# Designing a minibinder for SdhE

The target is SdhE, an FAD assembly factor from Bacillota. Its site is a helical surface where hydrophobic side chains lie among charged and polar ones.

Target sequence, which may be a single domain of the protein: MNQENTSFEKQKKLIARRNALKLFFVRFPDEDPIFLENLSTKQYEELFDLLLLGKNLEEIKKAILDIA

Starting minibinder, 93 residues: SKEEKEIKEEIKEEFKVSVSRIIGIVAALDGDPPPEVHVDEPADALFAGDEAGFRAWVSERFTPSQADKMVDLSQAVREHAMFKLRLRIQLLQ

Predicted starting complex, target first:
Amino acid sequence: MNQENTSFEKQKKLIARRNALKLFFVRFPDEDPIFLENLSTKQYEELFDLLLLGKNLEEIKKAILDIA
Amino acid sequence: SKEEKEIKEEIKEEFKVSVSRIIGIVAALDGDPPPEVHVDEPADALFAGDEAGFRAWVSERFTPSQADKMVDLSQAVREHAMFKLRLRIQLLQ
Repeated sequence: MNQENTSFEKQKKLIARRNALKLFFVRFPDEDPIFLENLSTKQYEELFDLLLLGKNLEEIKKAILDIA
Repeated sequence: SKEEKEIKEEIKEEFKVSVSRIIGIVAALDGDPPPEVHVDEPADALFAGDEAGFRAWVSERFTPSQADKMVDLSQAVREHAMFKLRLRIQLLQ
């Protein structure tokens, strides 16, 4: 593993977070996003997919907590 | 290069599905039914980088507010798709 791979992983997380939050605020503009702070890349990617599938906020929160 | 083309087509097809879902999500925010639209051509255009073409297409069919959201979110999906493409190509080495 070289430093380019580490930078790649950081960029991947930033993009996943930005896009997940963007879609979240479109669907739930009045919700407090604090539970979305400091998620893993995998959690942000899953969040994005759940948002696209039309899952409600309770389903999303439960699914995110189940991701290790 | 043949492997890269196959990967790109897989990611592009996933992208098109996601664009269709974005359009449905945005319409549903206003209580509108799922739109009966064919996104293949405009989604292909957006995937290739033609945001203006995609924006024109949604602007002809949806309200200005809906079109702005559709473009913004579809670009987010595109960015995610491009990152996945780069990762998959990097793994070919």

The binder's helix 1 meets target Val26, Arg27 and Leu52, while its helix 4 runs along the target from Val26 to Phe8 and also reaches Glu45 and Phe48. All structures and changes in binding here come from computation, not experiment. Each step makes one or two substitutions in the incumbent, the best design so far, and is compared with it.

## The far end of helix 4

What do F83Y and L87I do together?

Result: Predicted affinity is about the same, and the starting design stays. Binder Phe83 touches target Phe8, Gln11, Lys12 and Ile15, whereas tyrosine keeps only Lys12 and Ile15. Isoleucine at 87 retains leucine's contact with target Phe8 and adds Lys12, so losses and gains may cancel.

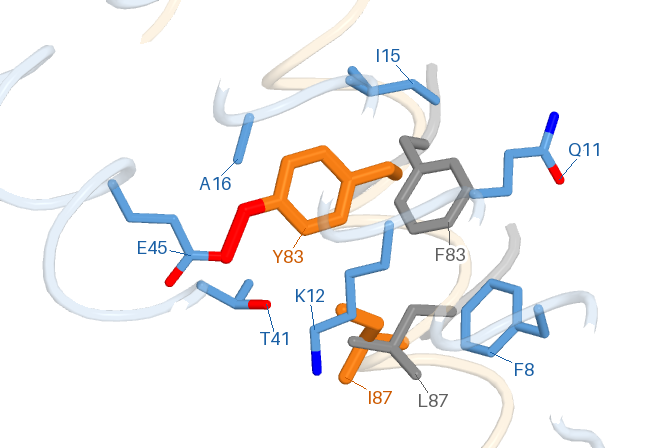
F83Y and L87I near target Phe8, Gln11, Lys12 and Ile15, with old side chains in gray, new ones in orange and target residues in blue. These views use one predicted model apiece and draw its polar contacts as dashes; only those that persist from model to model count as bonds in the text.

How does L87V fare?

Result: It is expected to help, and the variant becomes the incumbent. Valine rests against target Phe8 as leucine does. Elsewhere, binder Glu79 gains a hydrogen bond to target Asn19, so the benefit may be indirect.

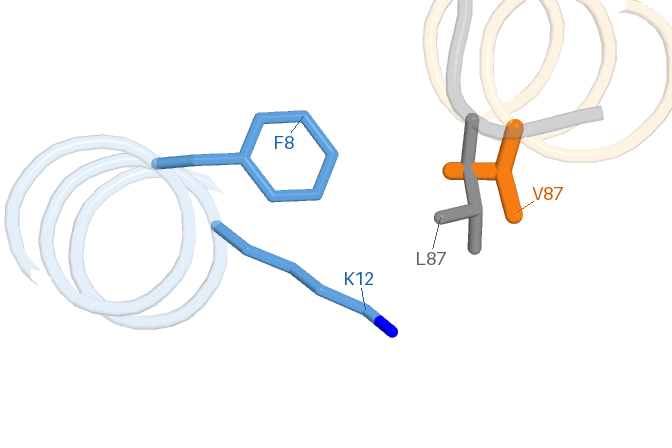
L87V beside target Phe8 and Lys12.

## Where helices 1 and 4 meet the target

What happens with R21E?

Result: The variant is far inferior by the score. Binder Arg21 lies against target Leu52, but with glutamate the complex cannot be modelled reliably. Arginine's long hydrocarbon stem may suit that leucine better than a shorter, acidic side chain.

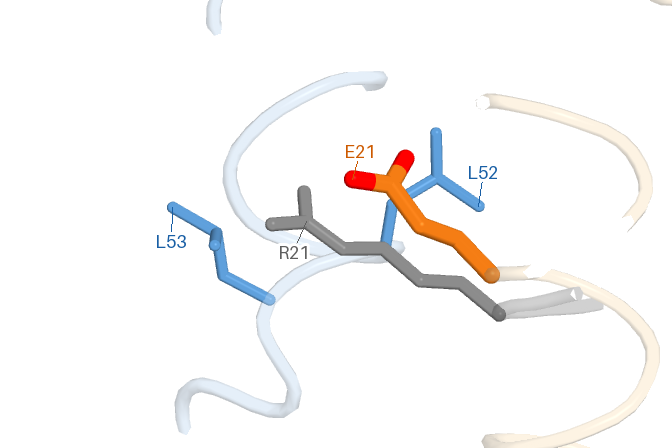
R21E with target Leu52 and Leu53.

What about D72Q with L73W?

Result: Predicted affinity is much lower. In the incumbent, Asp72 forms a salt bridge with target Lys22, and Leu73 nestles among target Lys22, Leu23 and Val26. The variant has no dependable placement; the lost charge, the bulky tryptophan or both could be responsible.

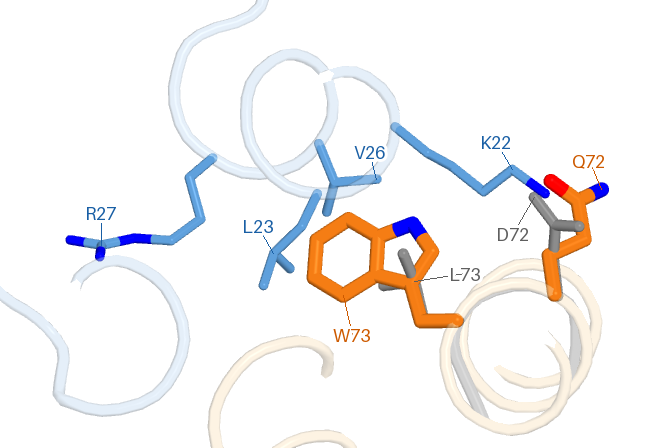
D72Q and L73W laid onto the earlier design's pose, with target Lys22, Leu23, Val26 and Arg27.

How does the pair I25F and V77F compare?

Result: It is expected to hurt badly. Binder Ile25 contacts target Arg27 and Leu52, and binder Val77 meets target Phe48. With the new rings, the binding arrangement becomes uncertain. Crowding is plausible, though neither substitution is tested alone.

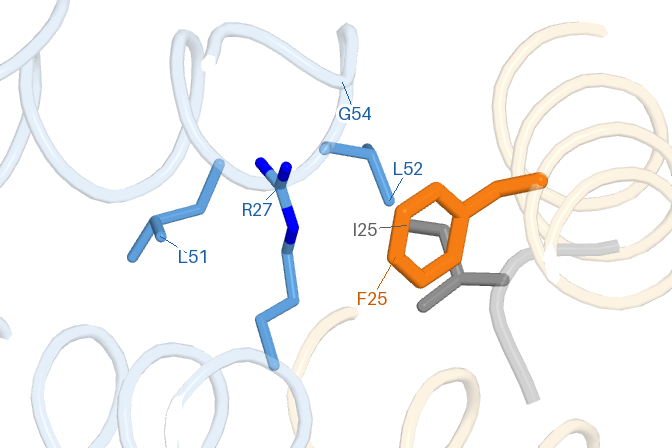
I25F near target Arg27, Leu51 and Leu52.

What does L73Y do?

Result: Predicted affinity is far lower. Leucine's fit against target Lys22, Leu23 and Val26 gives way to an unreliable model. With binder Asp72 unchanged, this suggests that a large aromatic ring at 73 is enough to disrupt the interface.

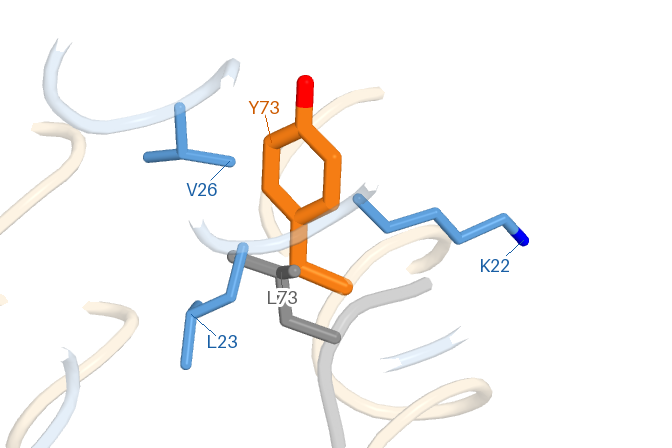
L73Y among target Lys22, Leu23 and Val26.

And L29F together with L73I?

Result: This variant is inferior by the score. Phenylalanine at 29 keeps the contact with target Val26 and adds Pro29, but isoleucine at 73 holds only Val26, losing target Lys22 and Leu23. Other contacts shift too, with binder Ile22 leaving target Leu52. Isoleucine branches nearer the backbone than leucine and may fit less well, although the phenylalanine could share the blame.

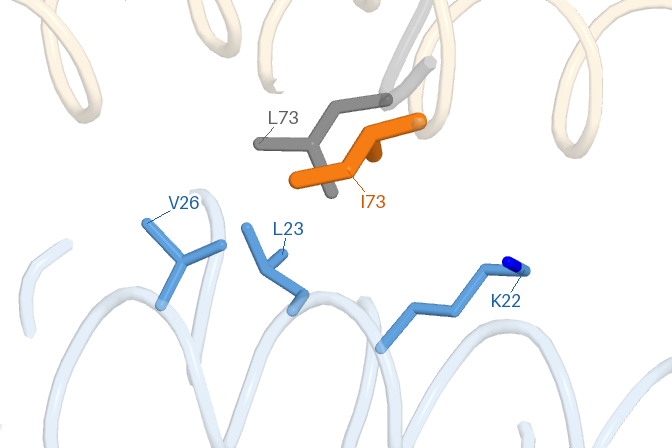
L73I with target Lys22, Leu23 and Val26.

## Around target Arg18, Asn19 and Val26

What is the effect of E79W?

Result: The variant is level by the score and is not kept. Binder Glu79 touches target Ile15, forms a salt bridge with Arg18 and hydrogen-bonds to Asn19. Tryptophan gives up the polar bonds and lies against target Ile15 and Arg18, where its broad ring may compensate.

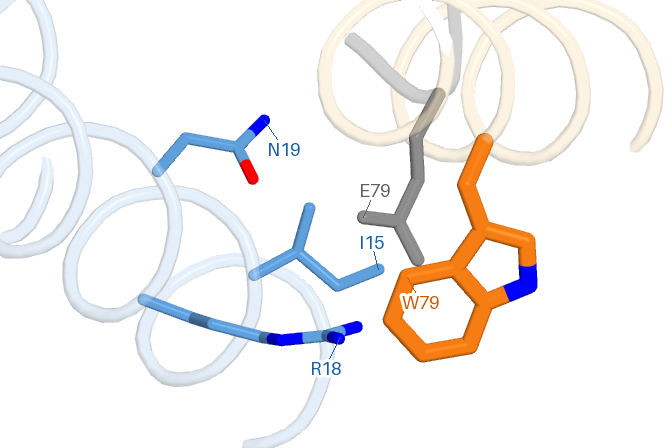
E79W beside target Ile15, Arg18 and Asn19.

How does the design respond to L29Y?

Result: The substitution is expected to hurt greatly. Binder Leu29 touches target Val26, while the tyrosine variant cannot be placed with confidence. A large ring with a polar tip may be hard to accommodate here.

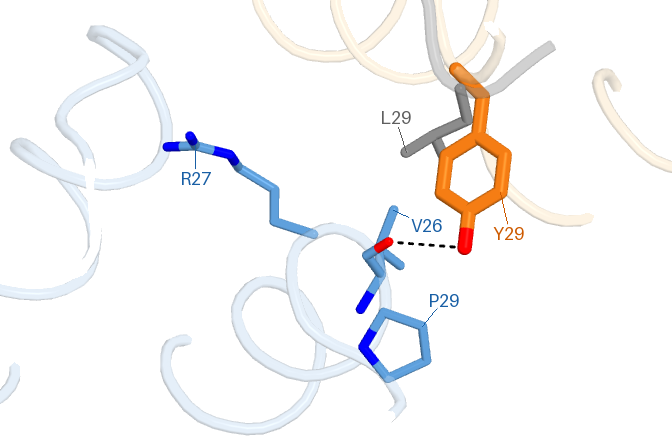
L29Y near target Val26, Arg27 and Pro29.

What follows from L73E?

Result: It is far inferior by the score, and no trustworthy complex emerges. Glutamate could in principle pair with target Lys22, but leucine also covers target Leu23 and Val26. Stripping water from a charge to set it against those hydrophobic side chains is probably costly.

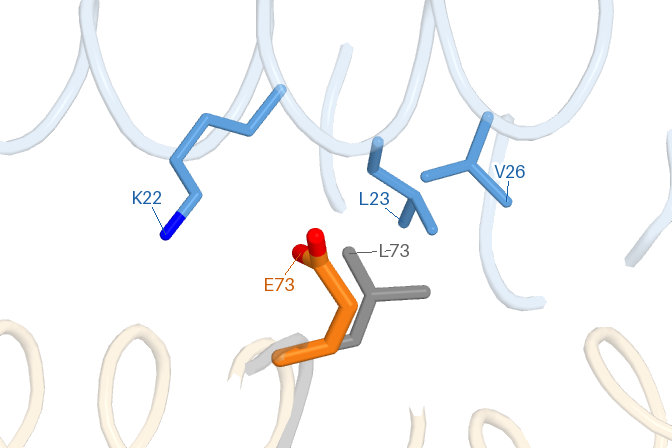
L73E beside target Lys22, Leu23 and Val26.

How do S18L and A76Q fare together?

Result: Predicted affinity is much lower. Binder Ser18 only grazes target Leu52, while binder Ala76 sits against target Asn19 and hydrogen-bonds to it through the backbone. The variant's contacts are uncertain. Glutamine may lack room at so close an approach, but the leucine cannot be ruled out.

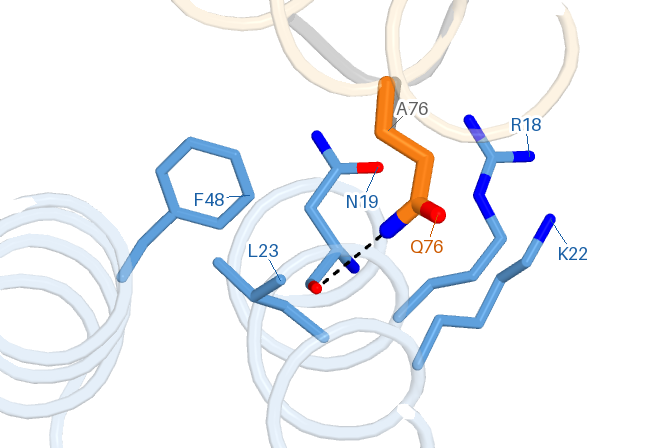
A76Q with target Asn19, Lys22, Leu23 and Phe48.

## Helix 4 between target Phe8 and Phe48

What does V87F change?

Result: Predicted affinity is essentially unchanged, so valine stays. Valine rests on target Phe8, whereas phenylalanine merely brushes target Phe8 and Lys12. The larger ring seems to add little useful surface.

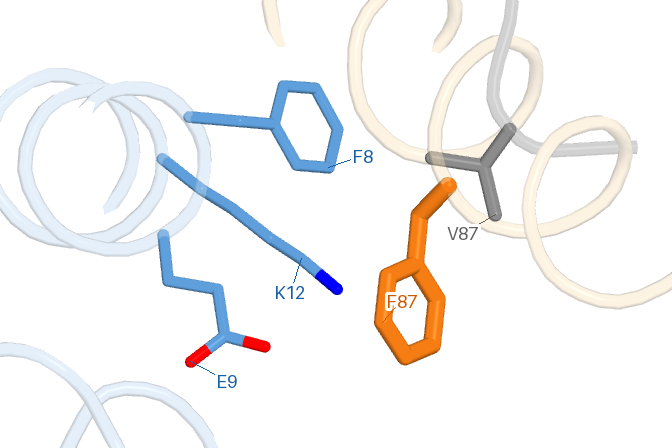
V87F near target Phe8, Glu9 and Lys12.

What about V77A with R86H?

Result: The variant is far superior by the score, and both substitutions are carried forward. Alanine at 77 still meets target Phe48, while histidine at 86 loses arginine's contact with target Phe8. Target Asp49 gains a hydrogen bond from binder His80 and a salt bridge with binder Lys84, although other contacts lapse, including binder Ala76's backbone hydrogen bond. A smaller residue at 77 may let the helix settle toward Asp49, but neither substitution is isolated.

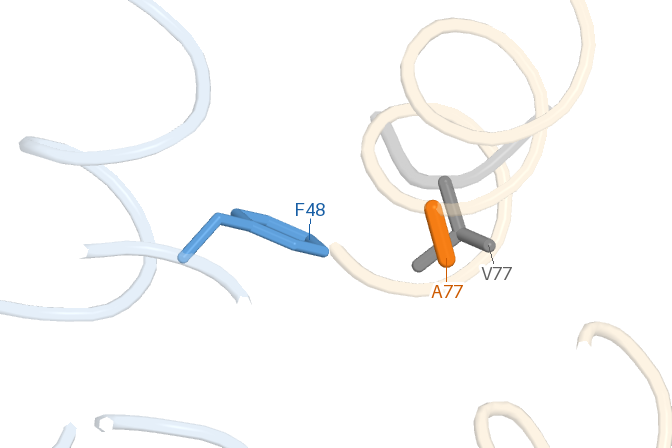
V77A beside target Phe48.

How do R21V and F83R compare with this incumbent?

Result: They are about even by the score and are not kept. Valine at 21 retains target Leu52 but loses Leu53. Binder Phe83 touches target Lys12 and Glu45 in this incumbent; arginine forms a salt bridge with Glu45 but brings its positive charge near Lys12, perhaps offsetting the gain.

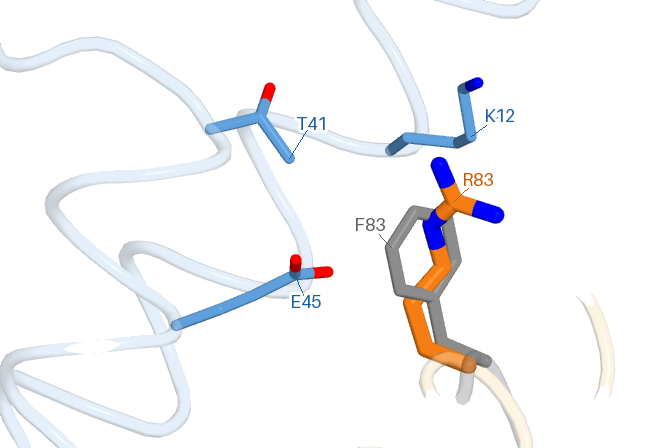
F83R with target Lys12, Thr41 and Glu45.

## The margins of the interface

What happens with L91A?

Result: Predicted affinity holds steady, and the incumbent stays. Neither leucine nor alanine makes a lasting target contact. Binder His86 picks up target Phe8, with no evident benefit.

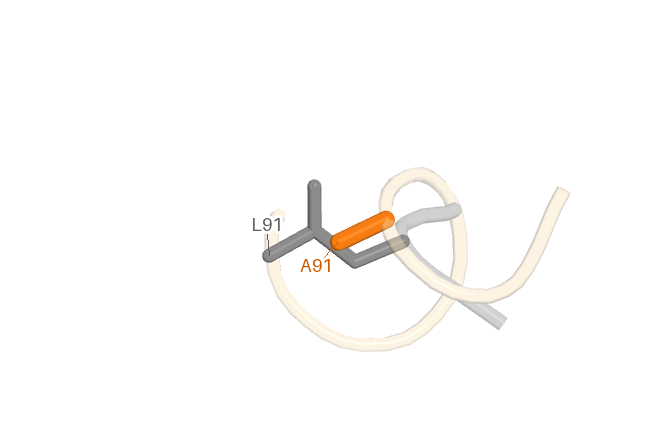
L91A, with no target residue close enough to draw.

And with A28E?

Result: It is expected to make little difference and is not kept. Neither side chain engages the target consistently, so the new charge probably stays in water. Binder His86 again reaches target Phe8.

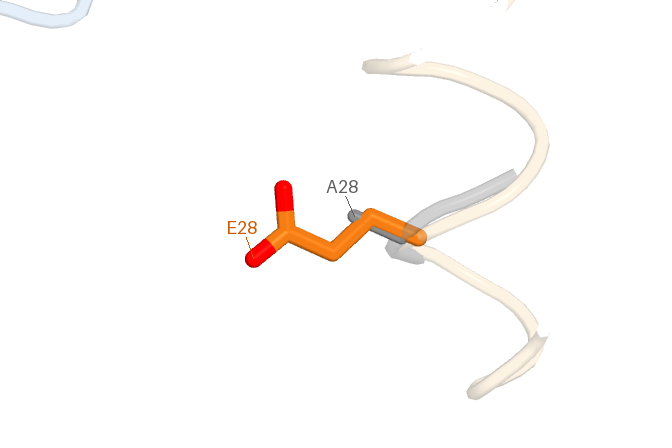
A28E, with no target residue near enough to show.

## The charged residues facing helix 4

What does H80Y do?

Result: Predicted affinity is far lower. Binder His80 lies against target Glu45 and Phe48 and hydrogen-bonds to Asp49. Tyrosine keeps only Glu45, and binder Lys84 loses its salt bridge to Asp49. Histidine's compact ring appears to position a polar atom in a way the longer tyrosine cannot.

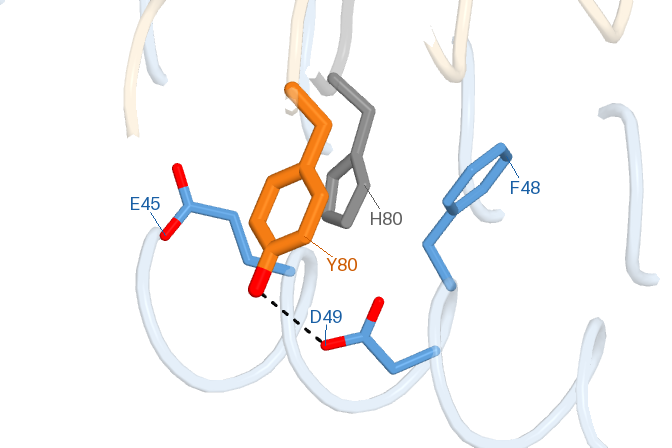
H80Y among target Glu45, Phe48 and Asp49.

How does E79N fare alongside K84T?

Result: The pair is expected to hurt severely. It removes the charges behind the salt bridges from binder Glu79 to target Arg18 and from binder Lys84 to target Asp49, and the modelled complex is unreliable. Since tryptophan is tolerated at 79, losing the Arg18 bridge alone is an unlikely explanation.

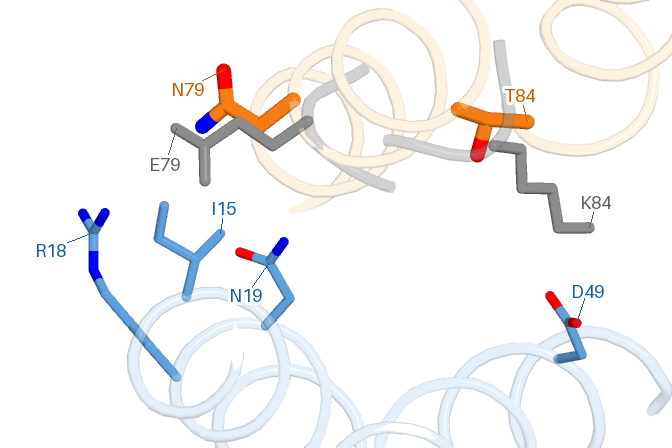
E79N and K84T with target Ile15, Arg18, Asn19 and Asp49.

What comes of L29A with V87D?

Result: Predicted affinity is higher, and this variant becomes the incumbent. Alanine at 29 only skims target Val26, where leucine sits firmly. Binder Val87 has no stable contact by this stage, whereas aspartate forms a salt bridge with target Lys12, despite the like charge of target Glu45 nearby. Binder Ile25 gains target Leu23 and Leu52, and binder Ala76 recovers its backbone hydrogen bond, while binder Lys84 loses its bridge. Either substitution, or both, could supply the benefit.

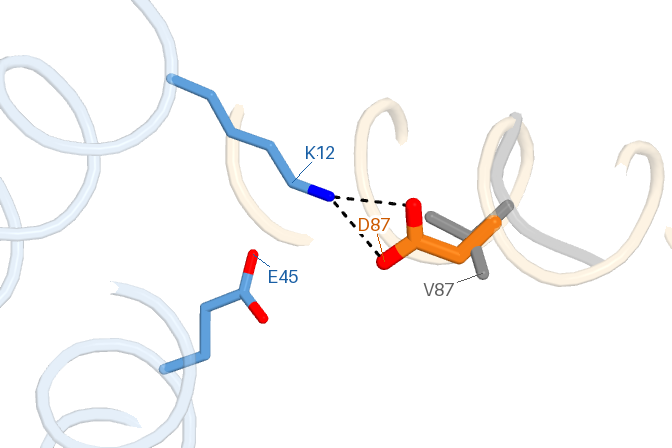
V87D beside target Lys12 and Glu45.

## The whole interface

The best design carries L29A, V77A, R86H and L87D relative to the start. It is far superior to the starting design by the score, and its interface is predicted with confidence.

Final sequence: SKEEKEIKEEIKEEFKVSVSRIIGIVAAADGDPPPEVHVDEPADALFAGDEAGFRAWVSERFTPSQADKMVDLSQAAREHAMFKLHDRIQLLQ

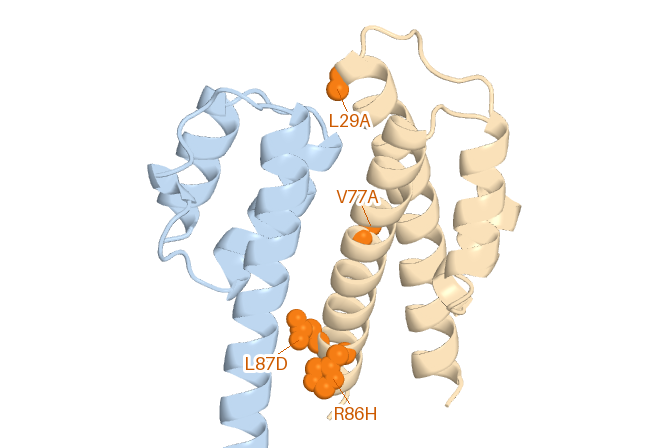
The final complex, with the target in pale blue, the binder in pale orange and side chains that differ from the start as orange spheres.

## What SdhE wants from a binder

The predictions favor an aliphatic patch, with binder Leu73 against target Lys22, Leu23 and Val26, and binder Ile22 and Ile25 against target Leu52. Beside it, binder Asp72 pairs with target Lys22. They also favor alanine at binder positions 29, 76 and 77, though that evidence comes largely from paired substitutions.

Further along helix 4, the favored chemistry is more polar: His80 for target Asp49 and, in combination with Ala29, Asp87 for target Lys12. Position 79 accepts either glutamate's polar bonds or tryptophan's broad surface. Binder Phe83 covers target Phe8, Lys12 and Ile15 but appears replaceable, and the substitutions tried at 28 and 91 matter little.

The predictions argue against glutamate at binder positions 21 or 73 and tyrosine at 29, 73 or 80. Judged only as pairs, they also disfavor enlarging 25 with 77, enlarging 18 with 76, and trading both Glu79 and Lys84 for short, neutral side chains.